Nanobody substitutions against an archaeal Clan AA aspartic protease

The nanobody covered a surface of the Clan AA aspartic protease from Archaeoglobales built mainly of strands, where aromatic side chains lay among charged ones, with loops and helical residues around them. All structures and outcomes described here were computed, and none was measured at the bench.

Target sequence: MKFFPLVEFPCLGIKVENAFTGKRYPESGEVVAIIDTGYEGFLMLPEDIFTQLEFSKLSMSERTLLMPDGRILKTKGTYGFVIVNDYRVDGFIETSEIGEVILGLEFLSNFRITFDFCLKRLEIDTC

Starting nanobody: QVQLQESGGGLVQAGGSLRLSCAASGSTSGIILMGWYRQAPGKQRELLASITFRGNPIYADSVKDRFTISRDNAKNTVYLQINSLKPEDTAVYYCNSKNTWLVENEESYWGQGTQVTVSS

Computed backbone of the complex, before any changes:
């Protein structure tokens, strides 16, 4: 069981790893990812971070996502790793015109997650 | 310790196909990623494809359309199907495994390689 700070909205410090080359973002520390249950995918990255990780050099797949507002969003991506507290979780990492780092339902489904707004903490545990 | 044994290489005419196999033995429960590399004479070893423990494939852009990676977890075996072979595919093909869930304790193992030779 791991505890993380919970501020105005759910977020999590992560690293992203290209499983093909071992390239990581950020090279030190973590990047803040928004936890968004309205995003059905695993990890959405801004295009500049996606390119910096060299995912754009890999063979990519397209996805079509239905956003909560009814918008259709087209993405491209490939599989890689999200690193949470030194543990790797593999999933589909994609990019689009959205300029934020977002963790979705495909990521969350790997864990038992508790949002405790009273204690201002996020609990992550394995299933 | 993990041992990797490649097989399935050989001499093939251009336009043909091969299926390479990499069987893992030993302490295999920690394998998170297996991949195929190749090295032609005078060139650097290049990564072609990898597959995660959960079966998620990853390809170099240059090889996706002709190469397919797959795995059989029950046999701890990863396969590389190579179609429409070209003389430029001539190389030694190596299997690699990454054998830890923890980033800090990463271990990597290599097979001895299998030769693929494509004739015109």
């Amino acid at each position: 069981m791991k505890f993380f700070p919970l501020v105005e909205f759910p977020c999590l410090g992560i690293k992203v790893e290209n499983a093909f080359t071992g390239k990581r973002y950020p090279e030190s520390g973590e990047v803040v990812a928004i936890i968004d249950t309205g995003y059905e995918g695993f990890l959405m990255l801004p295009e500049d971070i996606f390119t910096q990780l060299e995912f754009s050099k890999l063979s990519m797949s397209e996805r079509t996502l239905l956003m909560p507002d009814g918008r259709i969003l087209k993405t491209k991506g490939t599989y890689g790793f999200v690193i949470v507290n030194d543990y790797r979780v593999d999933g589909f990492i994609e990019t689009s015109e959205i300029g934020e780092v977002i963790l979705g339902l495909e990521f969350l489904s790997n864990f038992r997650i508790t949002f405790d707004f009273c204690l201002k903490r996020l609990e992550i545990d394995t299933c | 310790q993990v041992q990797l044994q490649e097989s399935g290489g050989g001499l093939v005419q251009a336009g043909g196909s091969l299926r390479l196999s990499c069987a893992a033995s030993g302490s295999t429960s920690g394998i998170i990623l297996m991949g195929w590399y190749r090295q032609a004479p005078g060139k650097q070893r290049e990564l072609l494809a990898s597959i995660t423990f959960r079966g998620n494939p990853i390809y170099a852009d240059s090889v996706k359309d002709r190469f397919t990676i797959s795995r059989d977890n029950a046999k701890n075996t990863v396969y590389l199907q190579i179609n429409s072979l070209k003389p430029e595919d001539t190389a030694v093909y190596y299997c690699n495994s990454k054998n830890t869930w923890l980033v800090e304790n990463e271990e990597s193992y290599w097979g001895q390689g299998t030769q693929v030779t494509v004739s015109s």

Each candidate was made from the incumbent, the best nanobody so far, and compared with it. Substitutions always refer to the binder.

Candidate 1 combined Thr52Gln, Ile58Asp and Glu106Ser. In CDR2, Thr52 had hydrogen-bonded to target Asp90 and Ile58 had rested against target Leu58 and Tyr79, while Glu106 in CDR3 had formed a salt bridge with target Arg88. Computed binding went down sharply. No reliable pose emerged, and although each substitution could have disrupted a contact, none could be singled out.

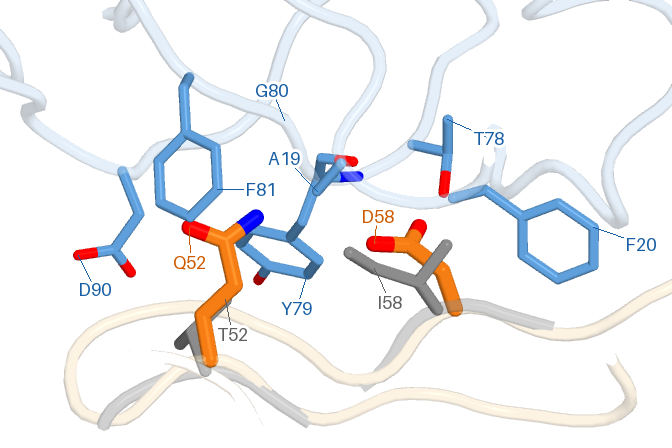
Ile58Asp and Thr52Gln overlaid on the earlier pose near target Phe20, Tyr79 and Asp90, with old side chains gray, new ones orange and target residues blue. The close-ups each come from a single predicted structure, whose polar contacts are dashed; the text follows the consensus of the predictions, so the two can differ.

Candidate 2 carried Asn56Gly, Ile58Ala and Leu102Phe. Asn56 in CDR2 had touched target Tyr79 and hydrogen-bonded to Asp90, Ile58 had met target Leu58 and Tyr79, and Leu102 in CDR3 had lain against target Tyr87. The set was predicted to diminish binding. Phe102 kept the Tyr87 contact, but Gly56 and Ala58 only grazed the target, suggesting a cost to trimming CDR2.

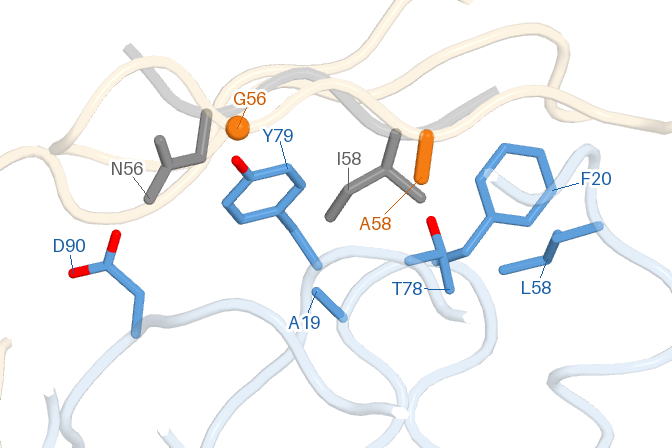
Ile58Ala and Asn56Gly beside target Leu58, Tyr79 and Asp90.

Candidate 3 was Arg54Tyr in CDR2. The arginine had formed a salt bridge with target Asp90 and hydrogen bonds to that residue's backbone and to target Asn110. The change was computed to be unfavorable. Tyrosine scarcely reached Asp90, so the lost polar contacts were the likely cause.

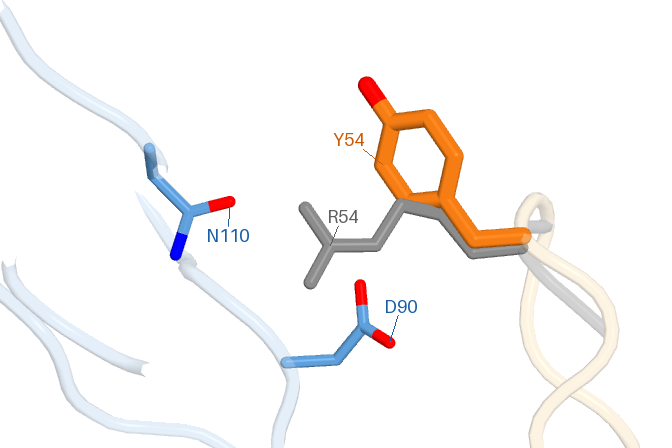
Arg54Tyr with target Asp90 and Asn110.

Candidate 4 introduced Trp101Arg in CDR3, where tryptophan had only brushed target Asp86, Tyr87 and Arg88. It was predicted to boost binding and became the incumbent. Arg101 lay against Tyr87, hydrogen-bonded to it and paired backbone to backbone with Arg88, which was also no longer close to the like charge of binder Lys98. Removing the bulky ring may have let the loop settle along the target strand.

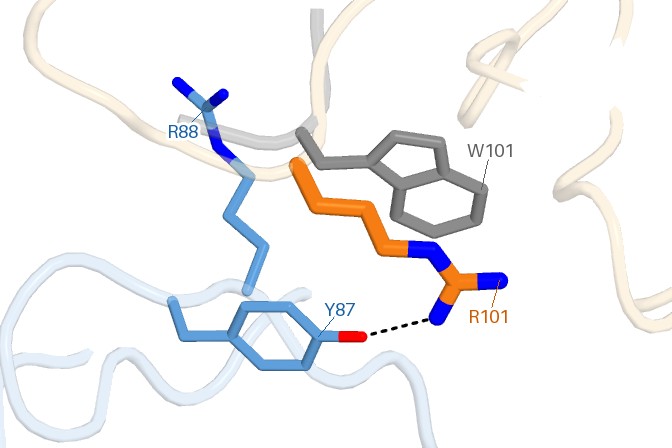
Trp101Arg with target Tyr87 and Arg88.

Candidate 5 repeated Arg54Tyr with Arg101 in place. Arg54 had still hydrogen-bonded to target Asn110 and the Asp90 backbone. Computed binding fell steeply. Tyrosine again made only a glancing contact with Asp90, probably because its rigid ring could not position a hydrogen-bond donor there.

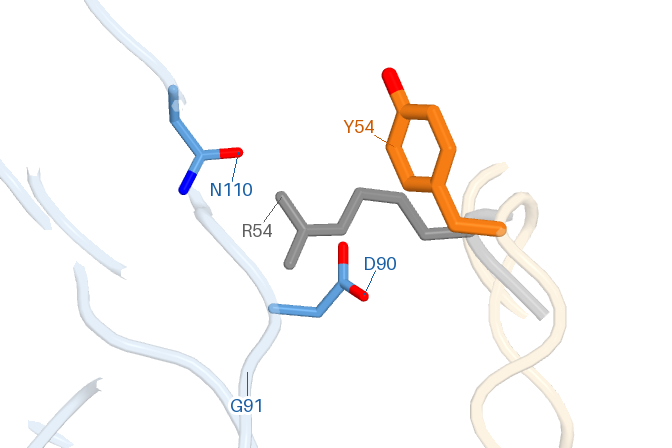
Arg54Tyr near target Asp90, Gly91 and Asn110.

Candidate 6 joined Leu33Ile, Ile58Leu and Leu102Met. Leu33 in CDR1 had lightly touched target Ala19 and Phe81, Ile58 had contacted target Leu58 and Tyr79, and Leu102 had skimmed target Asp86, Tyr87 and Arg88. The combination was predicted to be very damaging. Ile33 and Met102 made closer contacts, but position 58 kept only Tyr79, and binder Asp61 lost its hold on target Lys57 and Leu58. Altered branching at 58 may have loosened that edge, though it was not tested alone.

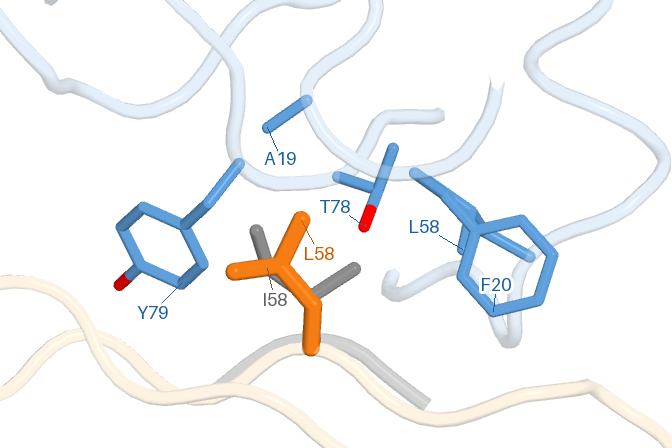
Ile58Leu among target Phe20, Leu58 and Tyr79.

Candidate 7, Arg101Ser, replaced the residue that engaged target Tyr87 and the Arg88 backbone. It was predicted to be tolerated, and the incumbent kept arginine. Serine made only faint contact with Arg88, which suggested that the earlier gain owed more to removing tryptophan than to arginine's own bonds.

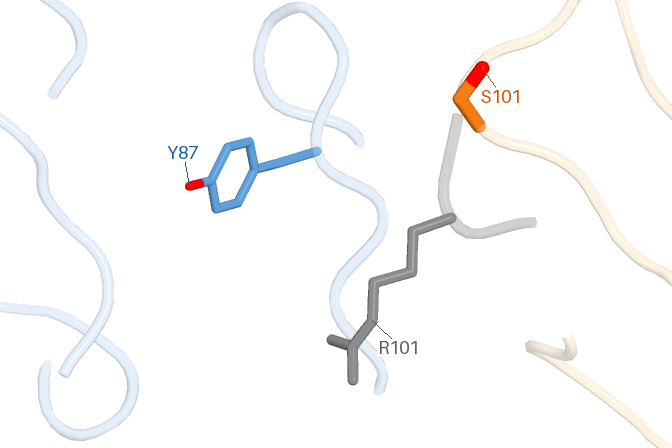
Arg101Ser beside target Tyr87.

Candidate 8 was Thr52Asn, at the threonine that sat against target Asp90 and hydrogen-bonded to it. The substitution was computed to be strongly unfavorable, and the binder could not be placed with confidence. As with glutamine earlier, a larger amide may not have fitted where the compact hydroxyl did.

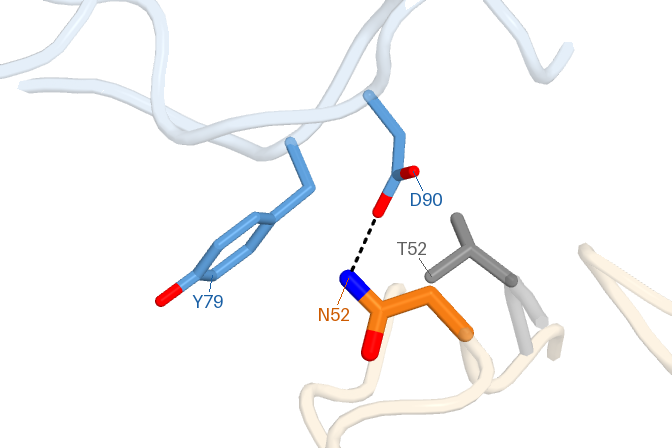
Thr52Asn with target Tyr79 and Asp90.

Candidate 9 made Tyr59His in CDR2, where the backbone had hydrogen-bonded to that of target Ser59. Computed binding stayed about level, and the incumbent stood. Histidine kept the same bond, as expected for an interaction that does not use the side chain.

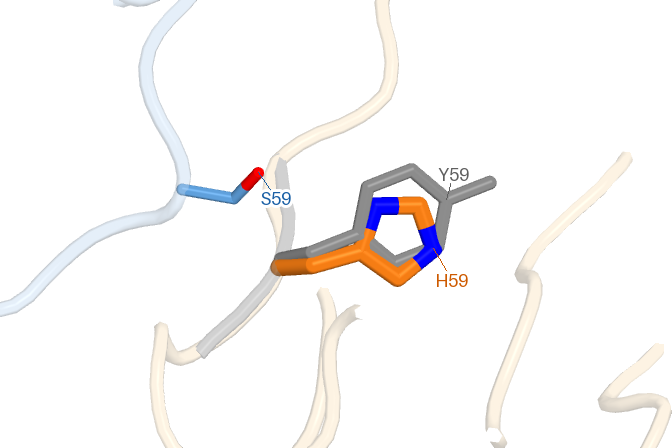
Tyr59His beside target Ser59.

Candidate 10 placed Ile32Phe in CDR1, where isoleucine had leaned on target Phe81 and Arg88. Computed binding went up, and Phe32 was carried forward. It kept both partners, while binder Glu104 gained a hydrogen bond to target Asp86 involving the backbone. A broad ring plausibly fitted better against an aromatic neighbor and arginine's flat charged group.

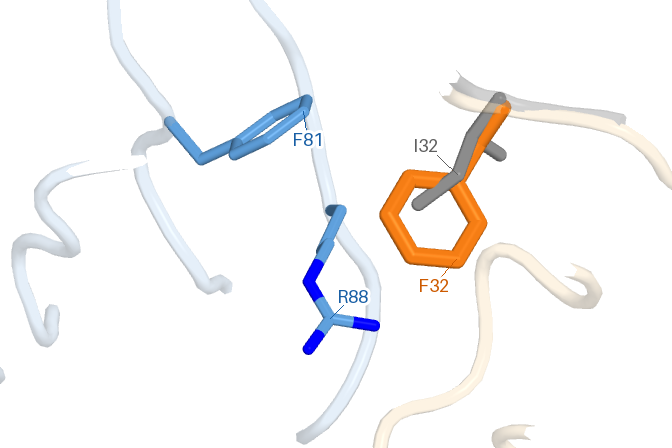
Ile32Phe with target Phe81 and Arg88.

Candidate 11 was Arg101Tyr. Arginine had maintained its hydrogen bonds to target Tyr87 and the Arg88 backbone. Tyrosine was predicted to diminish binding. It touched both residues and kept the backbone pairing but lost the bond to Tyr87. Since serine had also lacked that bond, aromatic bulk seemed the better explanation.

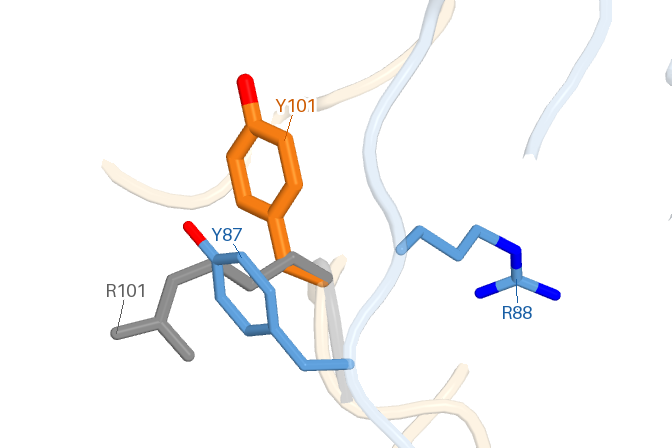
Arg101Tyr near target Tyr87 and Arg88.

Candidate 12 introduced Asn56Ile, where asparagine had contacted target Tyr79 and hydrogen-bonded to Asp90. The predicted damage was severe, with no dependable pose to inspect. Isoleucine, like glycine before it, offered no side-chain donor to the aspartate, which may have mattered.

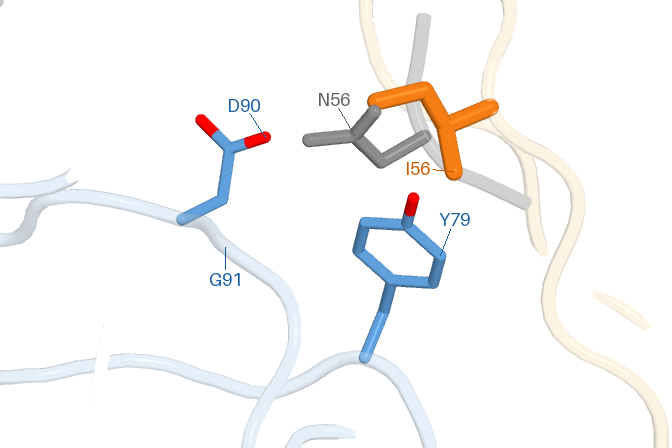
Asn56Ile with target Tyr79, Asp90 and Gly91.

Candidate 13 combined Phe53Ser, Tyr59Thr and Thr100Ser. Phe53 in CDR2 had made no lasting target contact, Tyr59 had paired with the backbone of target Ser59, and Thr100 in CDR3 had grazed target Arg88. Together they were predicted to be advantageous, and all three entered the incumbent. Their own contacts were unchanged, while binder Arg101 traded its hydrogen bond to target Tyr87 for a salt bridge with Asp90. An indirect effect on loop shape was possible, but no single substitution could be credited.

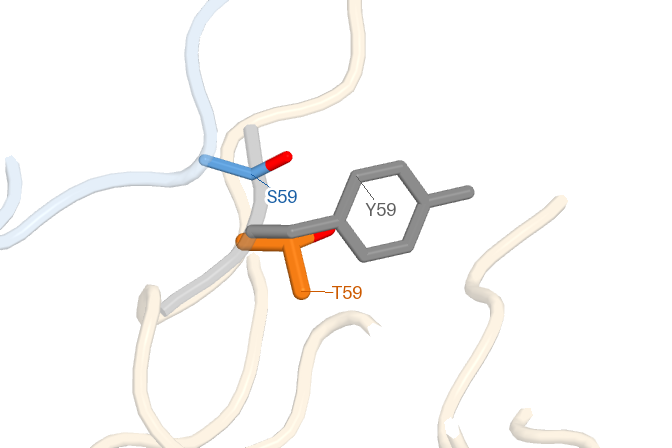
Tyr59Thr beside target Ser59.

Candidate 14 was Arg54His, at the arginine bonded to target Asn110 and the Asp90 backbone. Computed binding hardly moved, so Arg54 stayed. Histidine lost Asn110 but, unlike tyrosine, sat against Asp90 and hydrogen-bonded to it, pointing to Asp90 as the more important partner.

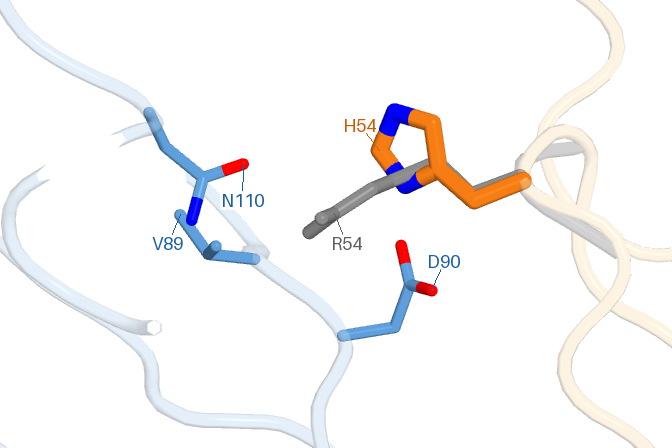
Arg54His near target Val89, Asp90 and Asn110.

Candidate 15 made Leu102Asn, where leucine had rested on target Tyr87. The change was predicted to be tolerated but was not adopted. Asparagine only brushed target Asp86, and binder Val103 and Glu104 each lost a hydrogen bond to that residue. These contacts apparently contributed little.

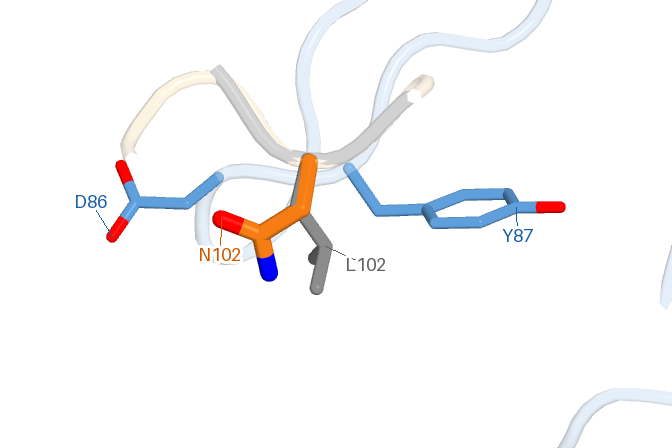
Leu102Asn with target Asp86 and Tyr87.

The best design overall was candidate 13, carrying Ile32Phe, Phe53Ser, Tyr59Thr, Thr100Ser and Trp101Arg. Its predicted binding was far better than that of the starting nanobody, and its interface was modelled with confidence.

Final nanobody: QVQLQESGGGLVQAGGSLRLSCAASGSTSGIFLMGWYRQAPGKQRELLASITSRGNPITADSVKDRFTISRDNAKNTVYLQINSLKPEDTAVYYCNSKNSRLVENEESYWGQGTQVTVSS

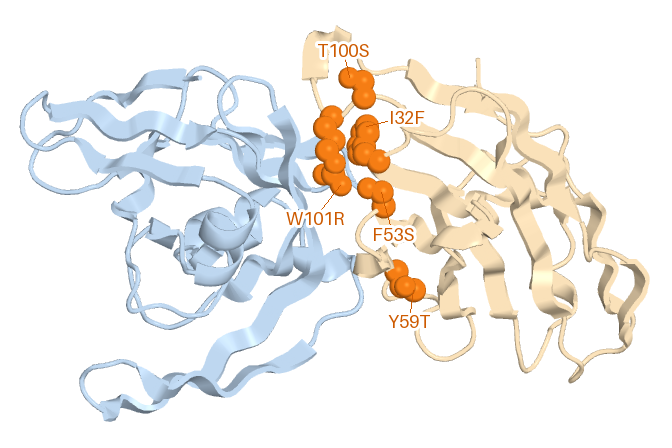
The whole final complex, with the target pale blue, the binder pale orange and side chains that differ from the start as orange spheres.

The predictions favored a binder that surrounded target Asp90 with hydrogen-bond donors from CDR2: compact threonine at 52, asparagine at 56, and arginine or histidine at 54. They also favored phenylalanine at binder position 32, against target Phe81 and Arg88, and a nonaromatic residue such as arginine or serine at 101. Binder Ile58 seemed worth keeping against target Leu58 and Tyr79, although it was only ever changed alongside other residues. Binder position 59, which bonded through its backbone, accepted different side chains, and 102 tolerated a polar one. The choices to avoid, by these predictions, were amides at 52, tyrosine at 54, loss of the polar side chain at 56 and large aromatic rings at 101.